Client: Which surface does my 94-residue minibinder cover on its target, a HAMP domain-containing protein from the Brucella/Ochrobactrum group?

Target: MKKPPFETLTVTKIQAAINQIEVAIAAMEGGRFDVAITLSGAAEGMLQDPPNEIHTFNHLLDRLPSDRSRKEWISILNMERDWLKHKTDWLPGDIEIDLFDVGWSIVRACVRVNAEYWTPRMEEFRVWFLEYQKEIGRSGRKGRPYNVPPAN

Starting binder: MDPEKMFLKLLLSLEYFPDLDEEDIADILAFFLEQFFGEDDIDAVIDYIENDDDDGDDEPLKDLKPKNPNDPELLKTLVPIVKEVVKERRERRR

Consultant: Its first helix lies along a hydrophobic patch including target Phe57, Leu60, Trp73 and Trp104, while its second runs toward target Arg141. Mutated residues belong to the binder, their partners to the target. All structures and binding effects here are computed, not measured.

Client: Phe32 rests on target Phe100. What should Phe32 to Glu do to engagement?

Consultant: Probably nothing, so the parent stays. Glu only grazes Phe100, suggesting that this aromatic contact matters little in the starting design.

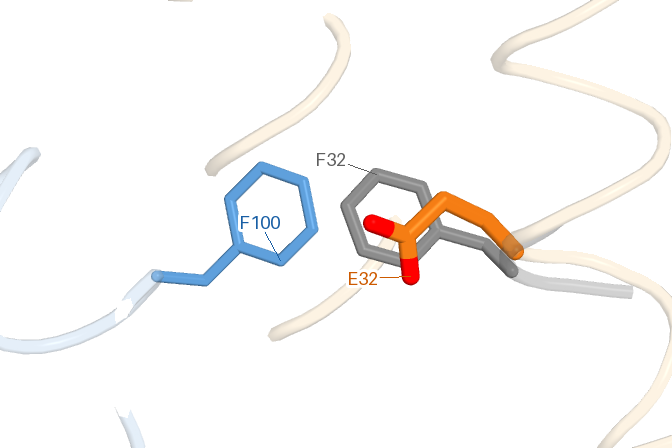
Phe32 to Glu beside target Phe100, with old side chains gray, new ones orange and target residues blue. The close-ups each come from a single predicted structure, whose polar contacts are dashed; the text counts only contacts that most of the models share.

Client: Glu4 pairs with target Arg68, and Leu11 touches Leu60. Does Glu4 to Trp with Leu11 to Tyr outperform the parent?

Consultant: No, it is predicted to underperform. Trp reaches target Leu64 and Tyr adds Thr56, but Glu4's salt bridge goes and the binder shifts. The larger rings may crowd the interface.

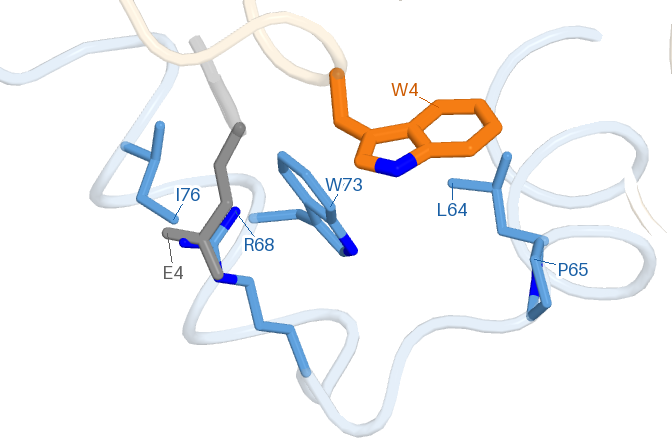
Glu4 to Trp near target Leu64, Arg68 and Trp73.

Client: Glu34 touches target Gly140; Ala30, Glu50 and Leu74 contribute little contact. Is binding lower or higher after Ala30 to Asp, Glu34 to Gln, Glu50 to Ala and Leu74 to Arg?

Consultant: Neither; it is modelled as essentially unchanged. Asp30 pairs with target Arg144 and Arg74 with Asp67, but repulsion from target Arg68 may offset the gains.

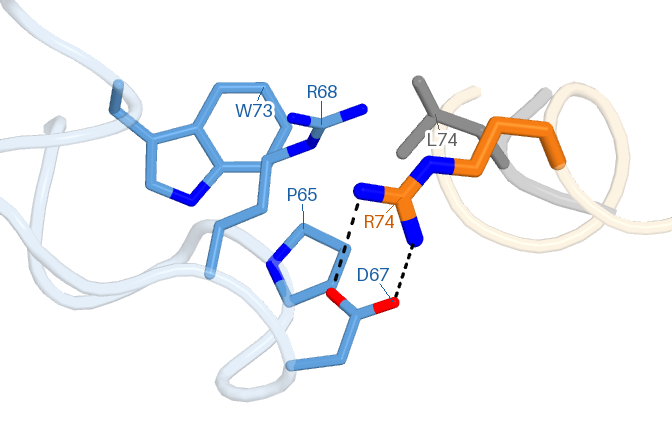
Leu74 to Arg near target Pro65, Asp67 and Arg68.

Client: Leu12 contacts target Phe57, Leu77 and Trp104; Tyr16 contacts Thr56, Trp104, Val107, Val111 and Arg126. Should Leu12 to Met with Tyr16 to Val bind worse?

Consultant: No, it should bind better, and becomes the parent. Met lies against target Leu60 and Trp104, while Val keeps Val111. A flexible chain and a smaller neighbor may seat the helix better, though their effects cannot be separated.

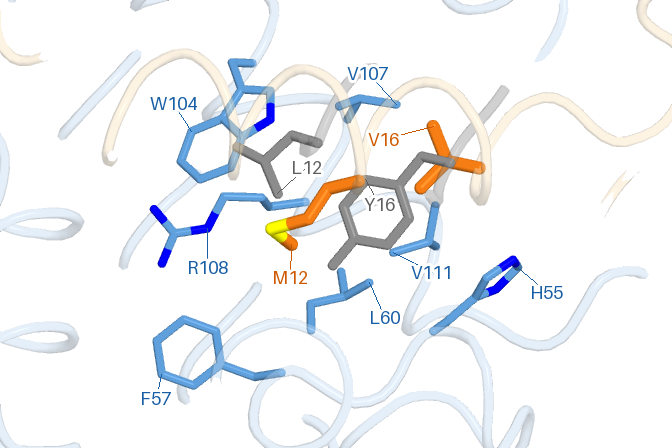
Leu12 to Met and Tyr16 to Val near target Leu60, Trp104 and Val111.

Client: Phe17 sits against target Arg126, Phe129 and Leu130, and Glu84 brushes Arg63. Is Phe17 to Leu with Glu84 to Gln worse?

Consultant: Yes, far worse in prediction, with no reliable placement of the binder. Losing the well-packed ring is the likelier cause, though unproven.

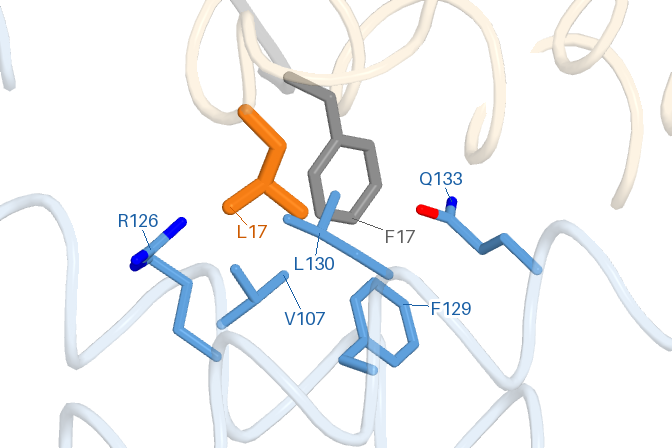
Phe17 to Leu near target Arg126, Phe129 and Leu130.

Client: Glu4 binds target Ser66 and Arg68, and Leu8 nestles among Phe57, Leu60, Leu61 and Leu77. What do you predict for Glu4 to Asp with Leu8 to Lys?

Consultant: Probably much weaker engagement. Asp retains Arg68, but Lys pairs with target Glu80 and the binder moves. The greasy pocket probably cannot accommodate a charge.

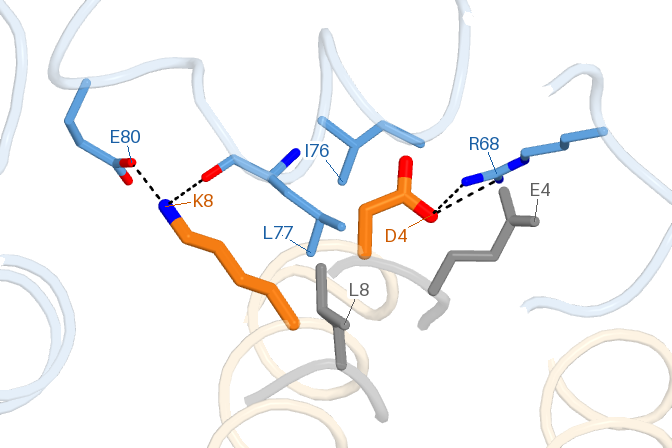
Leu8 to Lys and Glu4 to Asp near target Arg68, Leu77 and Glu80, with the old binder laid onto the new pose.

Client: Lys9 pairs with target Asp101, Ala30 touches Gly137 and Arg141, Phe31 contacts Phe100 and Ile136 among others, and Ile81 meets Arg63. Does combining Lys9 to Tyr, Ala30 to Phe, Phe31 to Ala and Ile81 to Thr outperform the parent?

Consultant: Yes, it is predicted to, and all four carry forward. Tyr9 joins target Phe57 and Trp104, and Phe30 spreads over Gly137 and Gly140, while Ala31 and Thr81 touch less. Glycines leave room for a ring, so aromatic packing may explain the gain.

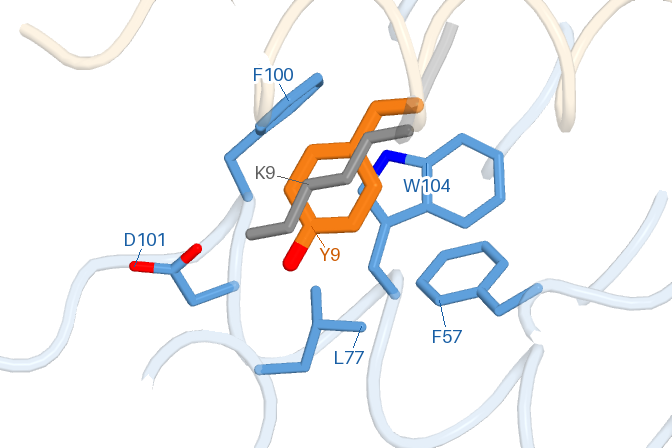
Lys9 to Tyr near target Phe57, Phe100, Asp101 and Trp104.

Client: Asp2 forms a salt bridge with target Arg68. Is binding lower or higher after Asp2 to Glu?

Consultant: Lower, by prediction. Glu finds no lasting partner, and binder Glu4 loses target Ser66. The charge is unchanged, so length seems to matter.

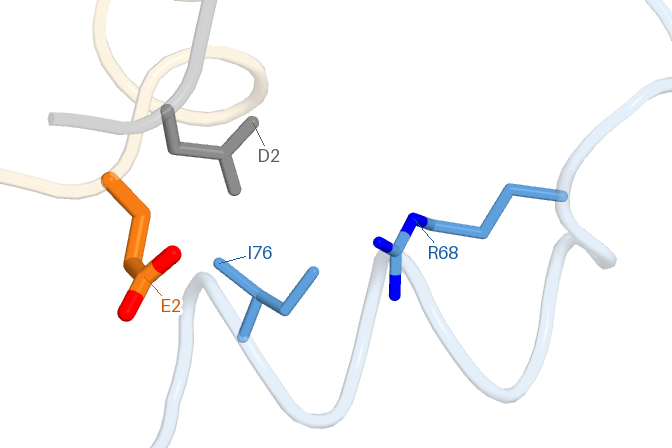
Asp2 to Glu near target Arg68 and Ile76.

Client: Leu11 touches target Leu60, Asp24 pairs with Lys134, Ala26 grazes Arg141, and Thr77 meets Pro65. Should Leu11 to Asp, Asp24 to Tyr, Ala26 to Trp and Thr77 to Tyr together bind worse?

Consultant: Yes, far worse is expected, and no trustworthy pose emerges. A charge against target Leu60, the lost salt bridge or added bulk could each be responsible.

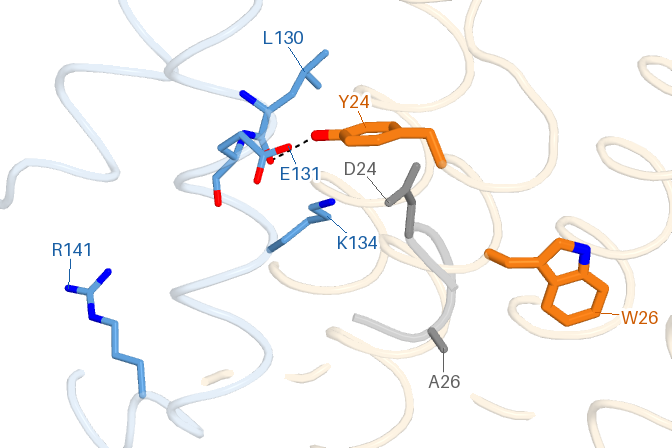
Asp24 to Tyr and Ala26 to Trp near target Lys134 and Arg141.

Client: With Ala26 just brushing target Arg141, is Ala26 to Glu worse than the parent?

Consultant: No, it is predicted to be better, and becomes the parent. Glu pairs with Arg141, replacing binder Asp27 there, and hydrogen-bonds to the backbone of target Asn147 and Val148. It appears to anchor the target's tail.

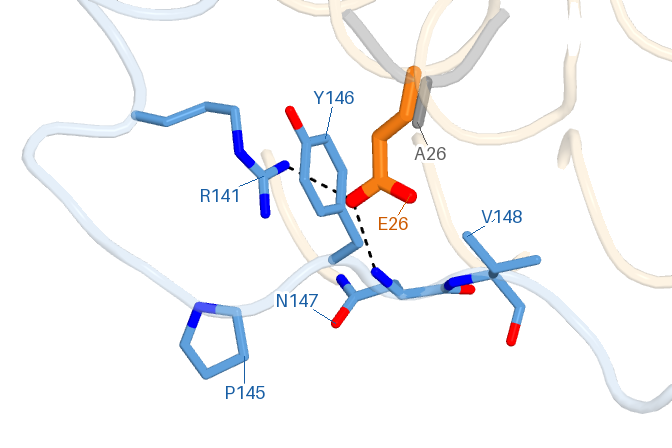
Ala26 to Glu near target Arg141, Tyr146, Asn147 and Val148.

Client: Phe32 contacts target Phe100 and Gln133, and Asp43 skims Arg144. What should Phe32 to Tyr with Asp43 to Glu do?

Consultant: Probably leave engagement unchanged. Tyr hydrogen-bonds to target Trp104 and Gln133 but leaves Phe100, perhaps an even trade. Glu43 stays peripheral.

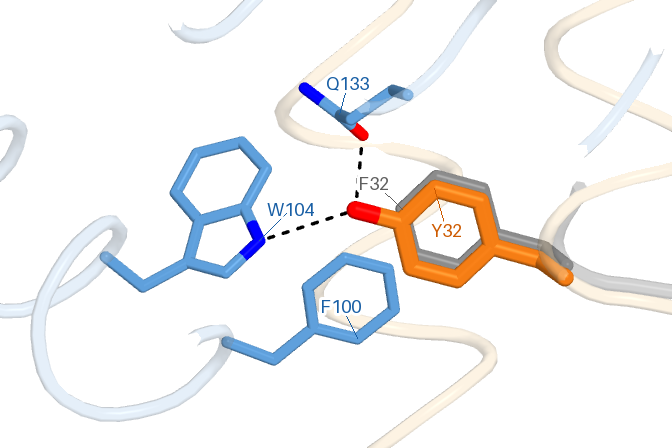
Phe32 to Tyr near target Phe100, Trp104 and Gln133.

Client: Tyr9 lies on target Phe57 and Trp104, Ser13 hydrogen-bonds to Gln133 and Glu15 to His55, and Phe17 meets Arg126 and Leu130. Does Tyr9 to Lys with Ser13 to Ala, Glu15 to Ile and Phe17 to Tyr outperform the parent?

Consultant: No, it is predicted to underperform badly. Lys9 regains target Asp101 and Tyr17 adds backbone hydrogen bonds. These seemingly cannot replace Tyr9's ring and the side-chain hydrogen bonds of Ser13 and Glu15.

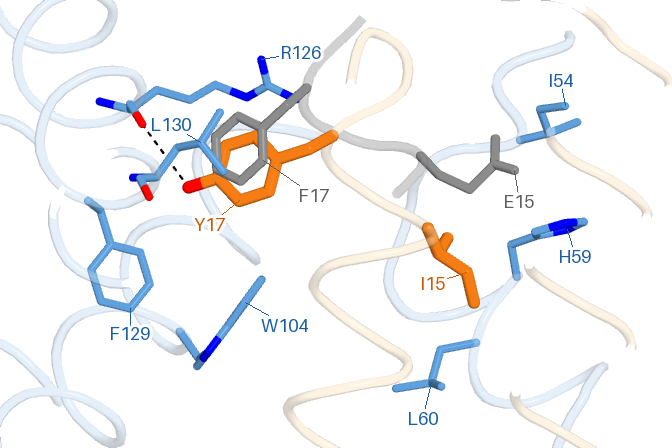
Phe17 to Tyr and Glu15 to Ile near target Leu60, Arg126 and Leu130.

Client: Back to Phe32, against target Phe100 and Gln133: is binding lower or higher after Phe32 to Tyr alone?

Consultant: Neither; the prediction is essentially the same. Tyr keeps both contacts and hydrogen-bonds to target Trp104 and Gln133. Those bonds may merely repay the cost of taking the hydroxyl out of water.

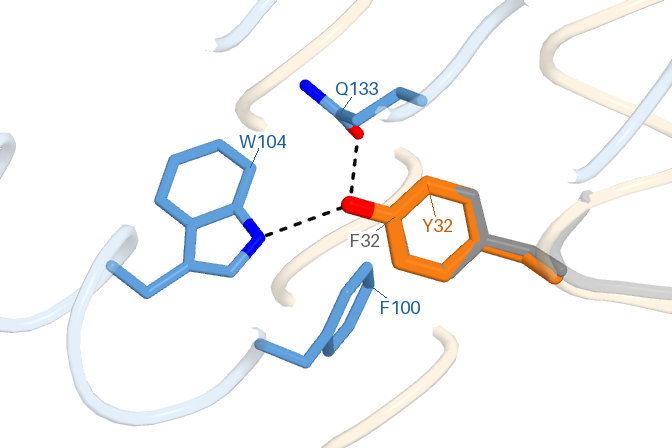
Phe32 to Tyr beside target Phe100, Trp104 and Gln133.

Client: Leu8 contacts target Phe57, Leu60, Leu61 and Leu77, while Glu34 grazes Gly140. Should Leu8 to Ile with Glu34 to Ser bind worse?

Consultant: Yes, it should. Ile trades target Phe57 and Leu60 for Leu64 and Trp73, and Ser touches nothing consistently. The pocket seems to prefer leucine's shape.

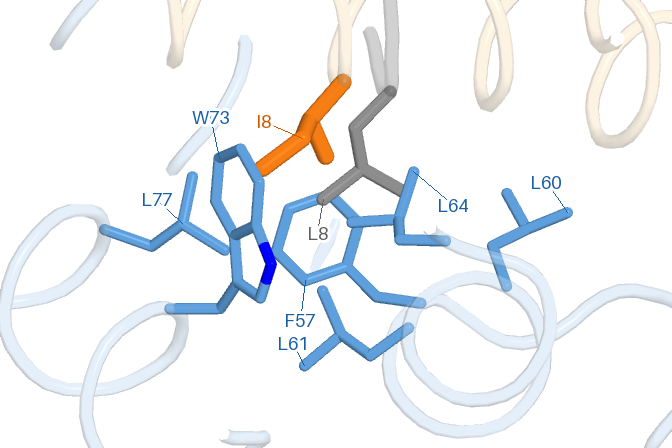
Leu8 to Ile among target Phe57, Leu60, Leu64 and Trp73.

Client: Glu23 touches target Tyr146, and Phe30 covers Gly137, Gly140, Arg141 and Arg144. Is Glu23 to Asp with Phe30 to Tyr worse?

Consultant: Yes, it is modelled as worse. Asp loses target Tyr146, Tyr loses Arg144, and binder Glu26 releases Asn147. The hold on the tail probably loosens.

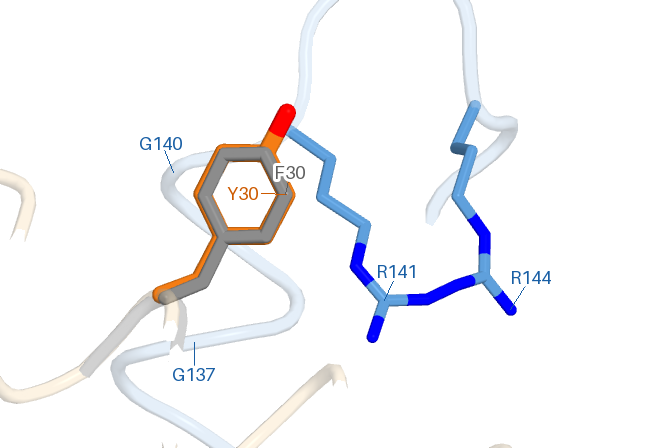
Phe30 to Tyr near target Gly137, Gly140, Arg141 and Arg144.

Client: Glu4 engages target Ser66, Arg68 and Trp73, whereas Glu50 skims the tail. What do you predict for Glu4 to Gly with Glu50 to Lys?

Consultant: Probably weaker engagement. Gly can make neither Glu4's salt bridge nor its side-chain hydrogen bond, a plausible cause. Lys50 has no stable partner, and tail contacts also slip.

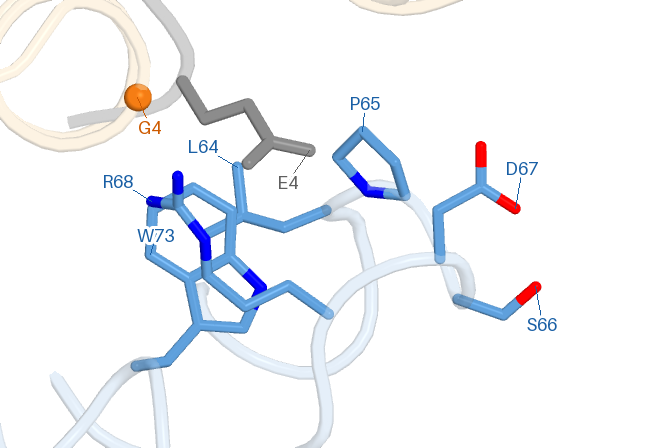
Glu4 to Gly near target Ser66, Arg68 and Trp73.

Client: Glu4 holds those same partners, and Phe32 touches target Phe100 and Gln133. Does Glu4 to Pro with Phe32 to Leu outperform the parent?

Consultant: No, it is predicted to fall far short. Pro touches target Arg68 and Trp73 without the polar bonds, and Leu loses contact. Position 32 tolerated other changes, so proline is the likelier cause.

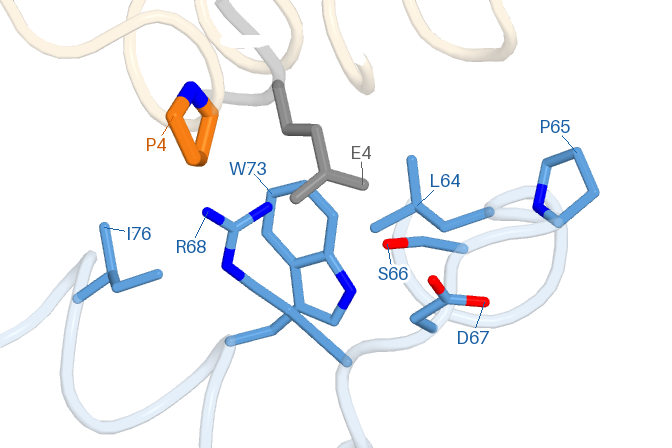
Glu4 to Pro near target Ser66, Arg68 and Trp73.

Client: Which candidate is best overall?

Consultant: The one that added Ala26 to Glu, also carrying Tyr9, Met12, Val16, Phe30, Ala31 and Thr81. It is predicted to bind far better than the start, with a confidently modelled interface.

Its sequence: MDPEKMFLYLLMSLEVFPDLDEEDIEDILFAFLEQFFGEDDIDAVIDYIENDDDDGDDEPLKDLKPKNPNDPELLKTLVPTVKEVVKERRERRR

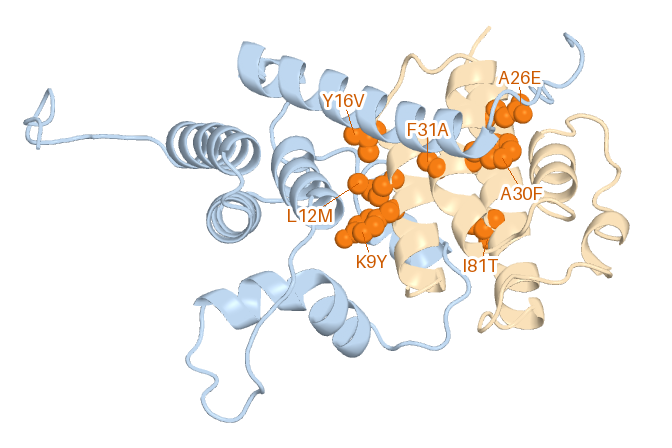
The final complex, with the target pale blue, the binder pale orange and side chains that differ from the start as orange spheres.

Client: What does this target want from a binder?

Consultant: The predictions favor a hydrophobic first helix, with Leu8, Tyr9, Leu11 and Met12 over target Phe57, Leu60 and Trp104, followed by small Val16 and aromatic Phe17. Binder Phe30 suits the target's glycines. Around this core they favor acids: Asp2 and Glu4 for target Arg68, and Glu26 for Arg141 and the tail.

They disfavor charges in the hydrophobic patch, replacing Glu4, and even conservative swaps at binder positions 2 and 8, while position 32 is more forgiving. Most mutations came in groups, so the clearest single-residue evidence is for Asp2 and Glu26.